# Shaping a minibinder for a Shewanella HEPN AbiU2-like protein

We start with an 85-residue minibinder set against a HEPN AbiU2-like domain-containing protein from Shewanella, possibly just one domain of it. Every structure and effect on binding here comes from a prediction model, and none from a laboratory experiment.

Target sequence: MEQFESEFNRARNIFFEVKQLKLTYEQLYSDAGNWQIISEASLEFFRLVHWSFRDSMIMQLCKLTDPKVQGRGKNSHLNLTLEYLLKSDVVEKSGKYQKIIDLYENKITHLRKPLKEFRHKLGAHADYPTMMSSSIVDPLEGEIFALFDAVEEFFILMNSSVFGYCSLKSSSSSNSYRKGASDLLKILNKQRE

Starting binder: MKLKKRVRGEVEHNGKRYPAVIEVPDDSPILYLATVTVPLKNGEVAYGRNIFPKDMSLDDIIEEMIEMAKEQGYPLVEIHEVEDF

Here is the predicted structure of the unmutated complex.
Amino acid sequence: MEQFESEFNRARNIFFEVKQLKLTYEQLYSDAGNWQIISEASLEFFRLVHWSFRDSMIMQLCKLTDPKVQGRGKNSHLNLTLEYLLKSDVVEKSGKYQKIIDLYENKITHLRKPLKEFRHKLGAHADYPTMMSSSIVDPLEGEIFALFDAVEEFFILMNSSVFGYCSLKSSSSSNSYRKGASDLLKILNKQRE
Amino acid sequence: MKLKKRVRGEVEHNGKRYPAVIEVPDDSPILYLATVTVPLKNGEVAYGRNIFPKDMSLDDIIEEMIEMAKEQGYPLVEIHEVEDF
Repeated sequence: MEQFESEFNRARNIFFEVKQLKLTYEQLYSDAGNWQIISEASLEFFRLVHWSFRDSMIMQLCKLTDPKVQGRGKNSHLNLTLEYLLKSDVVEKSGKYQKIIDLYENKITHLRKPLKEFRHKLGAHADYPTMMSSSIVDPLEGEIFALFDAVEEFFILMNSSVFGYCSLKSSSSSNSYRKGASDLLKILNKQRE
Repeated sequence: MKLKKRVRGEVEHNGKRYPAVIEVPDDSPILYLATVTVPLKNGEVAYGRNIFPKDMSLDDIIEEMIEMAKEQGYPLVEIHEVEDF
């Protein structure tokens, strides 16, 4: 139990970093008023920030949803992923185990495919053969957010099933995750006059 | 994937011609995502991308992506196909 709780909390902290990125990304790029503020201030800078935030969300969501074992034979490595947590005996004995398994196997593994494919195409230099008549396809915002929501559901279900309630809810009430770029936006908006 | 526009053509890079694809998927409520992909030799790919406000016309977005590719050394020299979706 204590080891599982430590591992769960480490994975959840990675997810909270992604959540902070997503909330700030939405603040800047999914709000027309804020987009106007930042694009007037420095369009090319905030275009660069956009890609940095988006790529980080993609890569971190991929890492959380990767297989627990990567590599082969003696070079295999154990990864702290959703699969790793799910295969703990503590989770198997939990009251919501079947819901967690169904969420992972039937939803998360499907939703991660566009993000995994994008990571592969950008990271693997040797596998762009003549079928490269097709473009590199960025995951769409809706695809990234759908996986994010499913991973969040995974942590909520596991937290309630294994630990009894509310640690994720307690963390989600933190005001630090909701501030995002608010102070920056106030400064930029003030300078427009 | 909800694609709004695709342009297929050729760019010139270091004296050689390569196929190129510019695409504009419908990405988010207020922004378009646009990409340009140039498969090079040996499995390498030149790749560019940007975001644009949705009140910008798709033709203007394509022109901006062409200019971006030109500035990075991949001037578009021929258009083969333009698709609207």

The binder presents three strands and a loop. Its Ile30, Leu31 and Ile51 gather around the target's helical Tyr29 and Trp35, with Ile51 also reaching Arg47, His50 and Trp51. Binder Asp27 forms a salt bridge with target Arg54, and binder Arg49 forms others with target Asp55 and Asp138. Along a target loop, Ile136 meets binder Val45 and Tyr47, and Leu140 meets binder Pro25.

Each candidate adds binder mutations to the current lead, the best design so far, and is compared with it.

## 1. D27M/N42Y

With D27M/N42Y, the binder is far less likely to bind, by the model. Binder Asp27 had a salt bridge to target Arg54 and a hydrogen bond to the Glu141 backbone, while binder Asn42 only grazed target His125. The candidate has no reliable placement. Losing the charge pair is a plausible cause, though the two mutations cannot be separated.

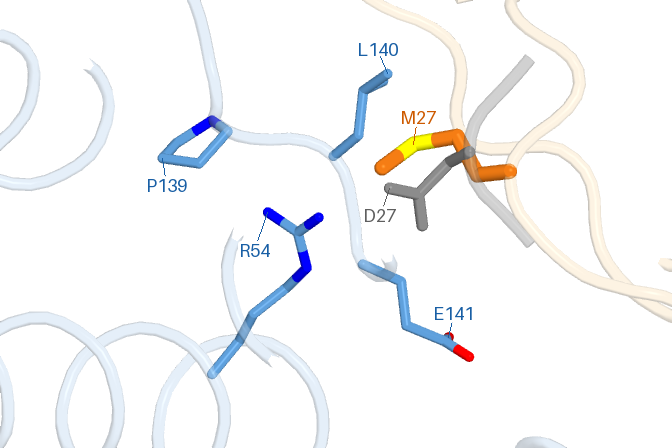
D27M near target Arg54 and Glu141, with the old side chain gray, the new one orange and target residues blue. Here and below, any dashes link polar atoms that lie close in one sampled model; only those that persist from model to model count as bonds in the text.

## 2. N50Q/P53S

N50Q/P53S is predicted to bind more tightly and becomes the current lead. On the fourth strand, Gln50 still rests against target Arg47 but hydrogen-bonds to Trp51 instead, perhaps thanks to its extra reach. Ser53, like the proline, just brushes target Trp35, and binder Thr37 loses its hydrogen bond to the target's Ile136 backbone. We cannot credit either mutation alone.

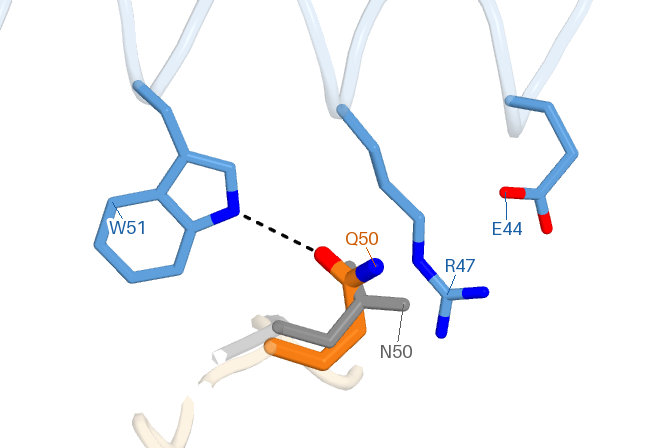
N50Q with target Glu44, Arg47 and Trp51.

## 3. E23L

E23L is predicted to be beneficial, and we carry it forward. Binder Glu23 hydrogen-bonded to target Ser135 at the start, but it has no persistent contact by now, and neither does leucine. The contacts leave this gain unexplained.

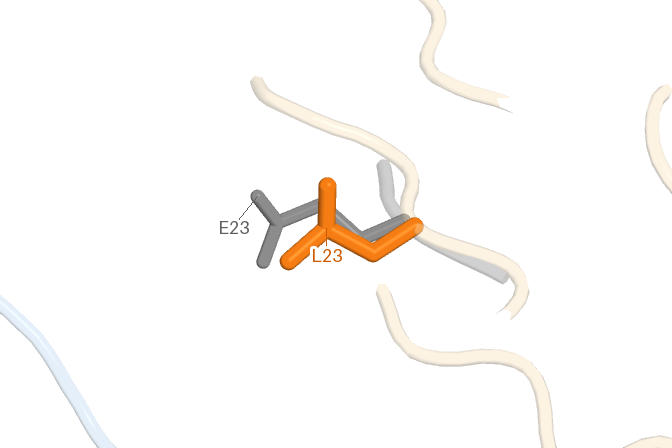
E23L, with no target residue near enough to be drawn.

## 4. V45I

The model rates V45I as neutral, so valine stays. Both branched side chains lie against target Ile136, and the extra carbon appears to add little.

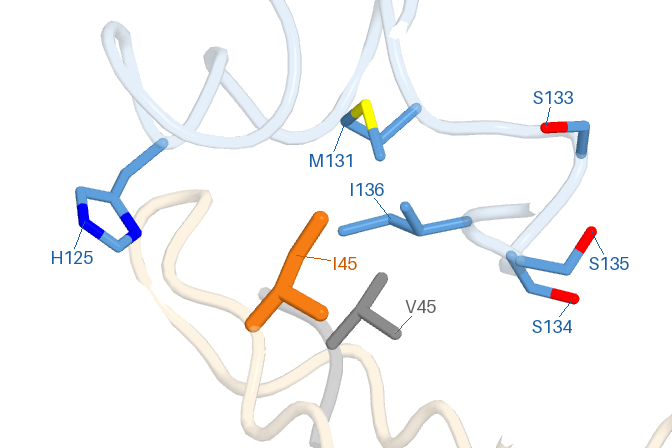
V45I beside target His125, Met131 and Ile136.

## 5. I51Y/S53D

I51Y/S53D is predicted to be strongly deleterious. Binder Ile51 nestled among target Tyr29, Trp35, Arg47, His50 and Trp51, whereas Ser53 hardly reached Trp35. A bulky, polar-tipped ring may fit that hollow poorly, but the new aspartate could also contribute, and the model offers no dependable pose to inspect.

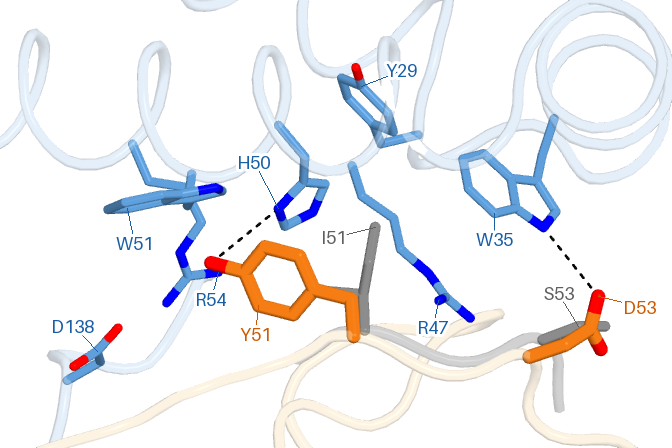
I51Y/S53D with target Tyr29, Trp35, Arg47, His50 and Trp51.

## 6. V45L/Y47W

For V45L/Y47W, the prediction is weaker binding. Binder position 45 moves from target Ile136 to Met131. Trp47 keeps the Ile136 contact and adds target Phe118 and Leu122, but tyrosine's hydrogen bond to Asp138 is gone. The added nonpolar contact may not repay that loss, although Leu45 could share the blame.

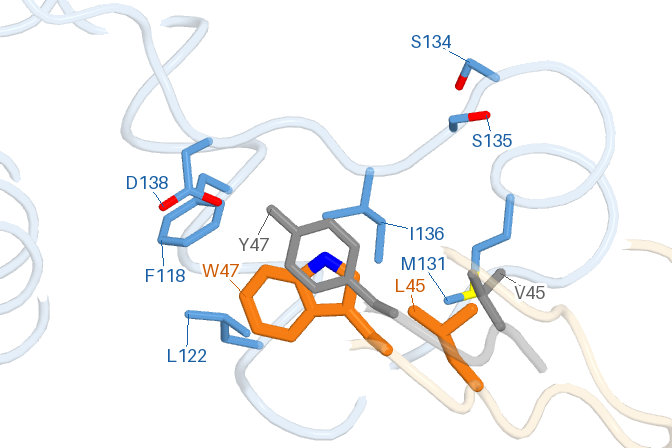
V45L/Y47W with target Phe118, Leu122, Met131, Ile136 and Asp138.

## 7. Y47W/I51W

Y47W/I51W leaves the binder much less likely to bind, by the model, which cannot place it with confidence. The mutations remove the hydroxyl that bonded to target Asp138 and put the largest side chain where isoleucine sat against target Tyr29 and Trp35. Crowding at binder position 51 is a reasonable guess.

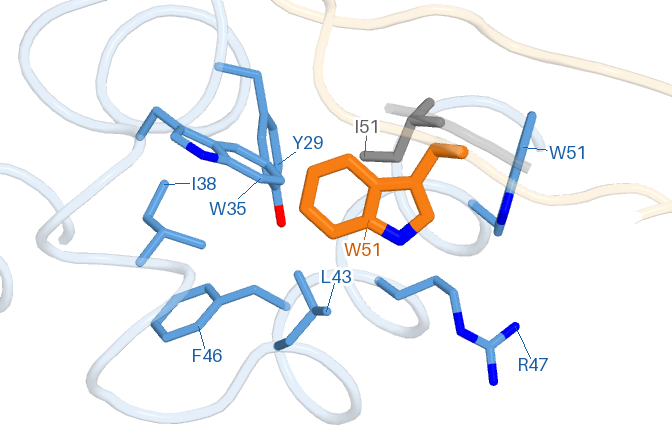
I51W among target Tyr29, Trp35, Phe46, Arg47 and Trp51.

## 8. L31Y/E44R

L31Y/E44R is predicted to bind far more weakly. Binder Leu31 lay against target Tyr29 and Trp35. Tyrosine gives up Trp35 and hydrogen-bonds to target Tyr25, Arg54 and Glu141, while binder Ile30 loses target Tyr29 and binder Ile51 loses Trp51. Arg44 makes no lasting contact where glutamate skimmed target His125 and Met131. The new hydrogen bonds seem a poor trade for the disturbed packing.

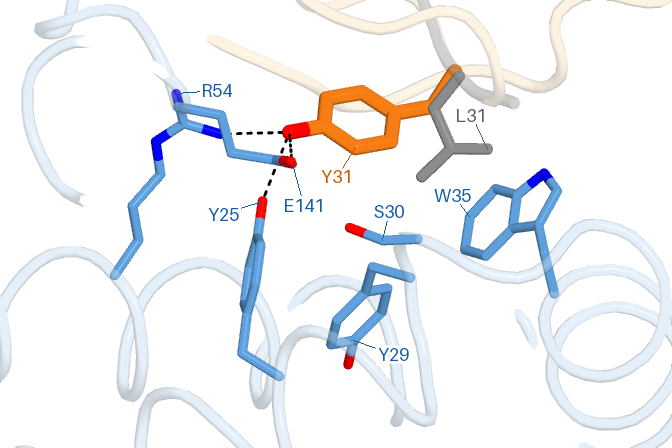
L31Y with target Tyr25, Tyr29, Trp35, Arg54 and Glu141.

## 9. R49D

On its own, R49D is predicted to be severely deleterious, and no trustworthy pose emerges. Binder Arg49 lay against target Trp51 and paired with both Asp55 and Asp138. Aspartate is shorter and brings a negative charge toward those two acids, probably turning attraction into repulsion.

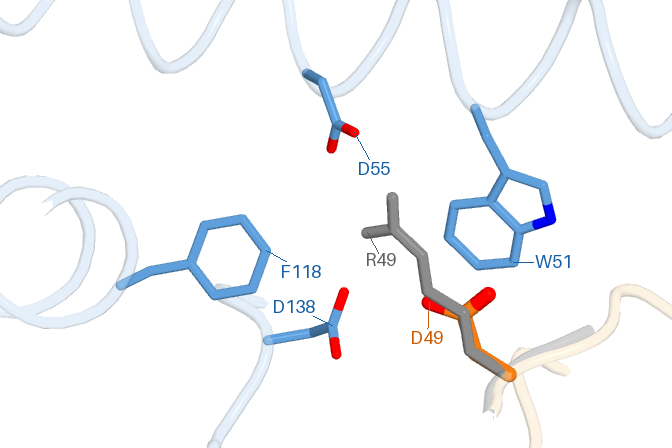
R49D laid onto the earlier design's pose, with target Trp51, Asp55, Phe118 and Asp138.

## 10. L31W

The model makes L31W much less likely to bind. Tryptophan hydrogen-bonds to the target's Tyr29 backbone and touches His50, but loses leucine's packing against Tyr29 and Trp35. Binder Ile30 also comes away from target Tyr29, and binder Pro25 from Leu140. This single mutation suggests that the spot is sensitive to side-chain shape.

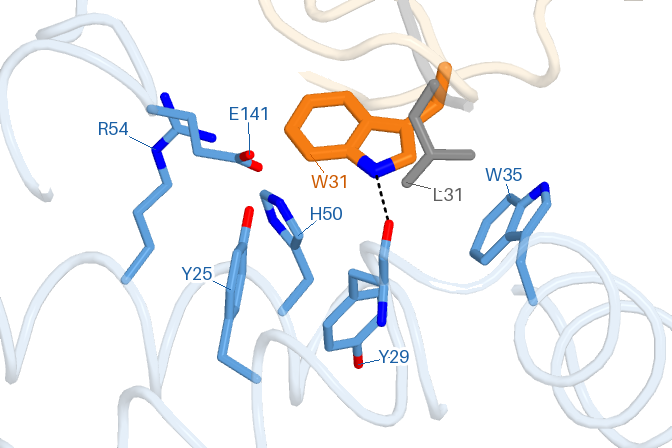
L31W with target Tyr29, Trp35, His50 and Arg54.

## 11. S28A/Y47L

Predicted binding weakens sharply with S28A/Y47L. Binder position 28 barely reaches target Glu141 in either form, but Leu47 loses both of tyrosine's partners, target Ile136 and Asp138. The binder shifts, and its Asp27 parts from target Arg54. This suggests that tyrosine helps hold the binder in position, though neither mutation is isolated.

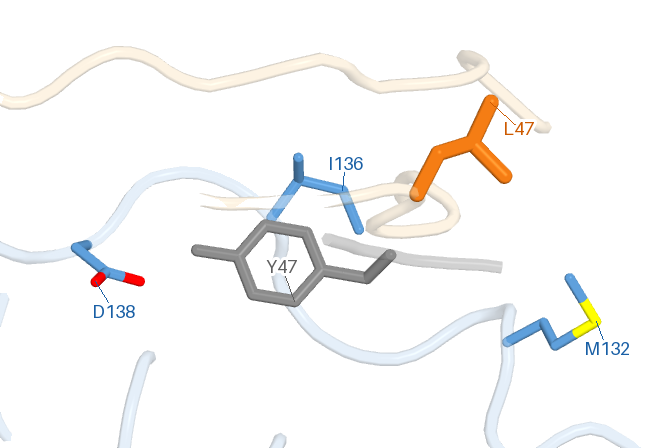
Y47L with target Met132, Ile136 and Asp138.

## 12. Y47L/R49K

Y47L/R49K is also predicted to bind much more weakly. Leu47 again has no stable contact. Lys49 retains target Trp51 and the salt bridge to Asp138, but misses Asp55, perhaps because its compact charged tip spans less than arginine's. Once more the binder moves, and its Asp27 lets go of target Arg54, a pattern that points toward the shared Y47L.

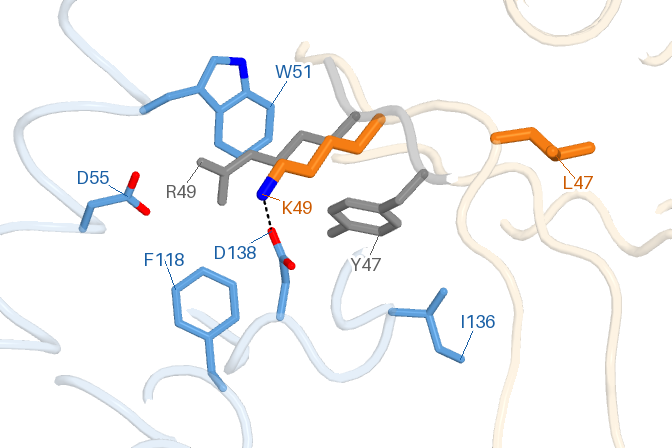
Y47L/R49K with target Trp51, Asp55, Ile136 and Asp138.

## 13. T35V

T35V is predicted to be neutral and is not kept. On the binder's third strand, threonine only brushes target Asp138, and the similarly sized valine brushes Asp138 and Ile136. The hydroxyl apparently does little here.

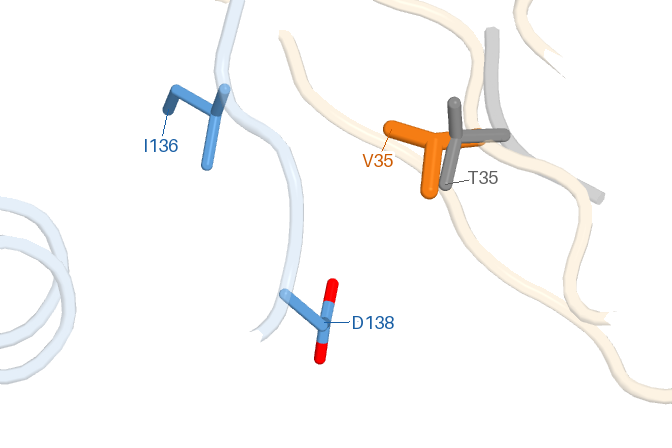
T35V beside target Ile136 and Asp138.

## 14. I30V/I51F

I30V/I51F is less likely to bind, by the model. In the binder's loop, Val30 holds on to target Ser30, Asp31, Ala32 and Trp35 but loses Tyr29, as does binder Leu31. Phe51 keeps all of isoleucine's partners. Thinner packing around target Tyr29 may explain the decline, but either mutation could be responsible.

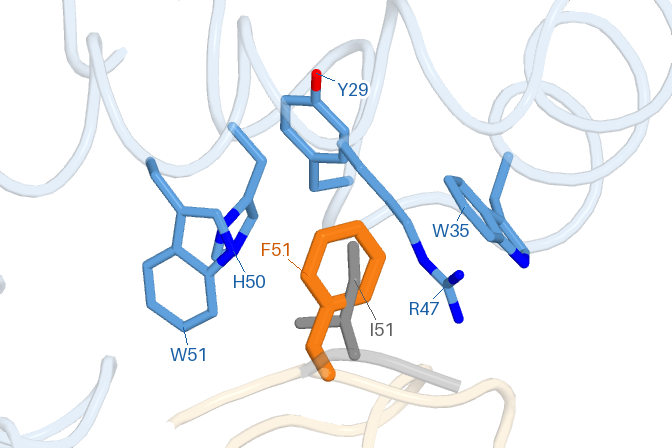
I51F among target Tyr29, Trp35, Arg47, His50 and Trp51.

## 15. P25Y/I30V

P25Y/I30V is predicted to bind more tightly and takes over as the current lead. Where proline touched only target Leu140, binder Tyr25 also covers Val137. Val30 again gives up target Tyr29. Binder Lys2 and Ser28 settle against target Leu140 and Glu141 respectively, and binder Asp27 no longer sits close to the like charge of Glu141. Better coverage of the target loop plausibly helps, though both mutations arrive together.

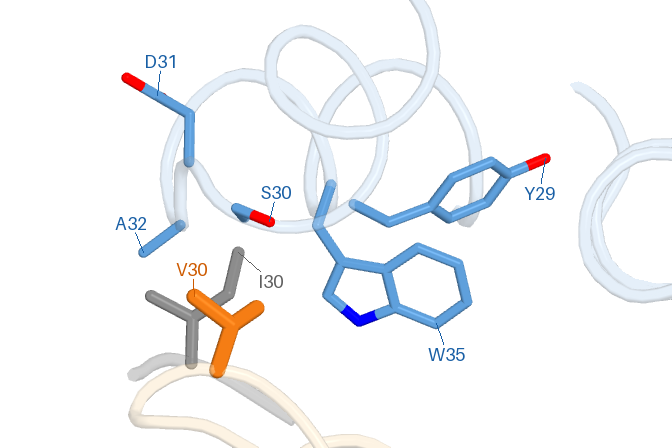
I30V with target Tyr29, Ser30, Asp31, Ala32 and Trp35.

## 16. K2Q/Q50Y

The model predicts K2Q/Q50Y to be deleterious. Gln2 barely reaches target Leu140, where lysine's long chain rested. Tyr50 loses glutamine's packing on target Arg47 and its hydrogen bond to Trp51. The backbone of binder Arg49 gains a bond to Trp51, but that apparently does not offset the losses.

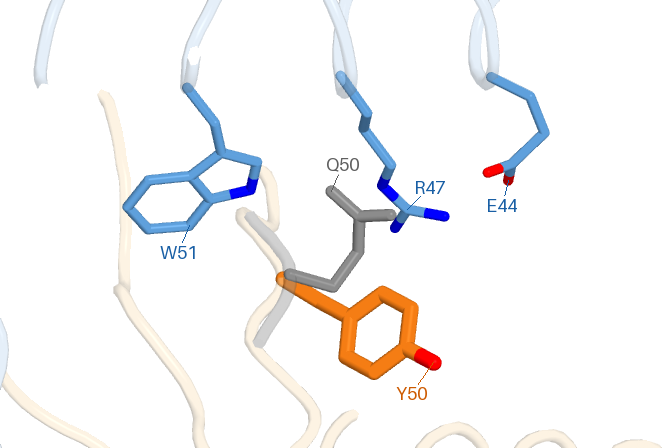
Q50Y with target Glu44, Arg47 and Trp51.

## 17. L31F/I51F

With L31F/I51F, predicted binding is far weaker. Phe31 adds target His50 to leucine's contacts. Phe51, however, leaves target Tyr29, Trp35 and Arg47, backbone hydrogen bond included, and lies against His50, Trp51 and Arg54. Binder Gln50 loses its bond to Trp51 too. The two rings may be competing for limited room.

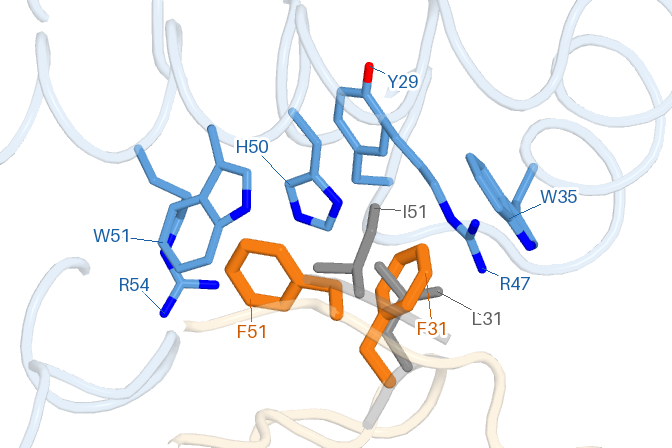
L31F/I51F with target Tyr29, Trp35, Arg47, His50, Trp51 and Arg54.

## 18. D27E/L31I

Conservative as it looks, D27E/L31I is predicted to be strongly deleterious. Glu27 keeps the salt bridge to target Arg54, but trades the Glu141 backbone hydrogen bond for one to target Tyr25 and sits near Glu141's negative charge. Ile31 retains target Tyr29 and Trp35, while neighboring binder contacts rearrange. Exact length or branching seems to matter, though we cannot say which.

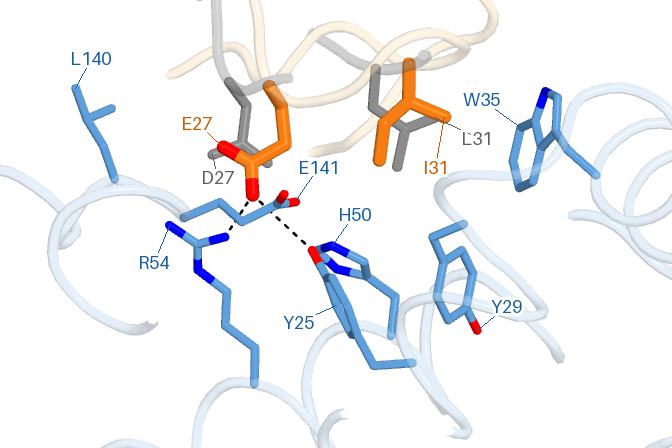
D27E/L31I with target Tyr25, Tyr29, Trp35, Arg54 and Glu141.

## What this target wants

The best design comes from candidate 15 and carries E23L/P25Y/I30V/N50Q/P53S. It has a confidently modelled interface and is predicted to bind far more tightly than the start.

Final binder: MKLKKRVRGEVEHNGKRYPAVILVYDDSPVLYLATVTVPLKNGEVAYGRQIFSKDMSLDDIIEEMIEMAKEQGYPLVEIHEVEDF

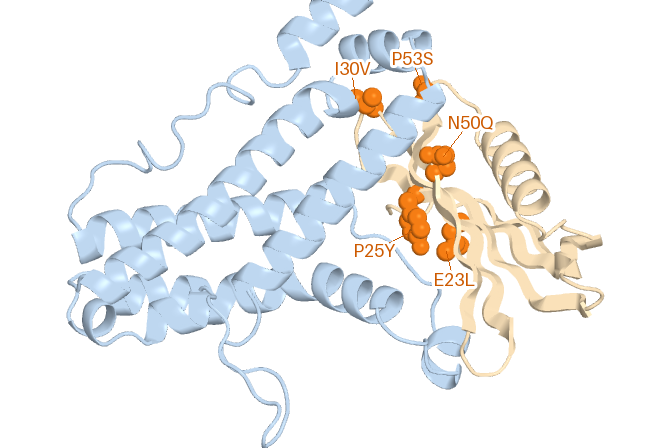
The final complex, with the target pale blue, the binder pale orange and side chains that differ from the start as orange spheres.

The predictions favor aliphatic side chains against the target's Tyr29 and Trp35, specifically binder Leu31 and Ile51, with Val30 alongside. Every candidate with a ring at either 31 or 51 falls behind, although only L31W was tried alone.

They also favor closely matched polar partners. Binder Arg49 spans target Asp55 and Asp138, the short Asp27 meets target Arg54 and the Glu141 backbone, and Gln50 reaches target Trp51. Binder Tyr47 supplies both a ring for target Ile136 and a hydroxyl for Asp138.

Along the target loop, the favored design covers Val137 and Leu140 with binder Tyr25, while binder position 45 accepts valine or isoleucine and 35 accepts threonine or valine. Leucine is favored over glutamate at binder position 23, for no visible reason. By the model, the things to avoid are a negative charge at binder position 49, extra bulk at 31 or 51, and swaps that sacrifice the polar contacts of Asp27 or Tyr47.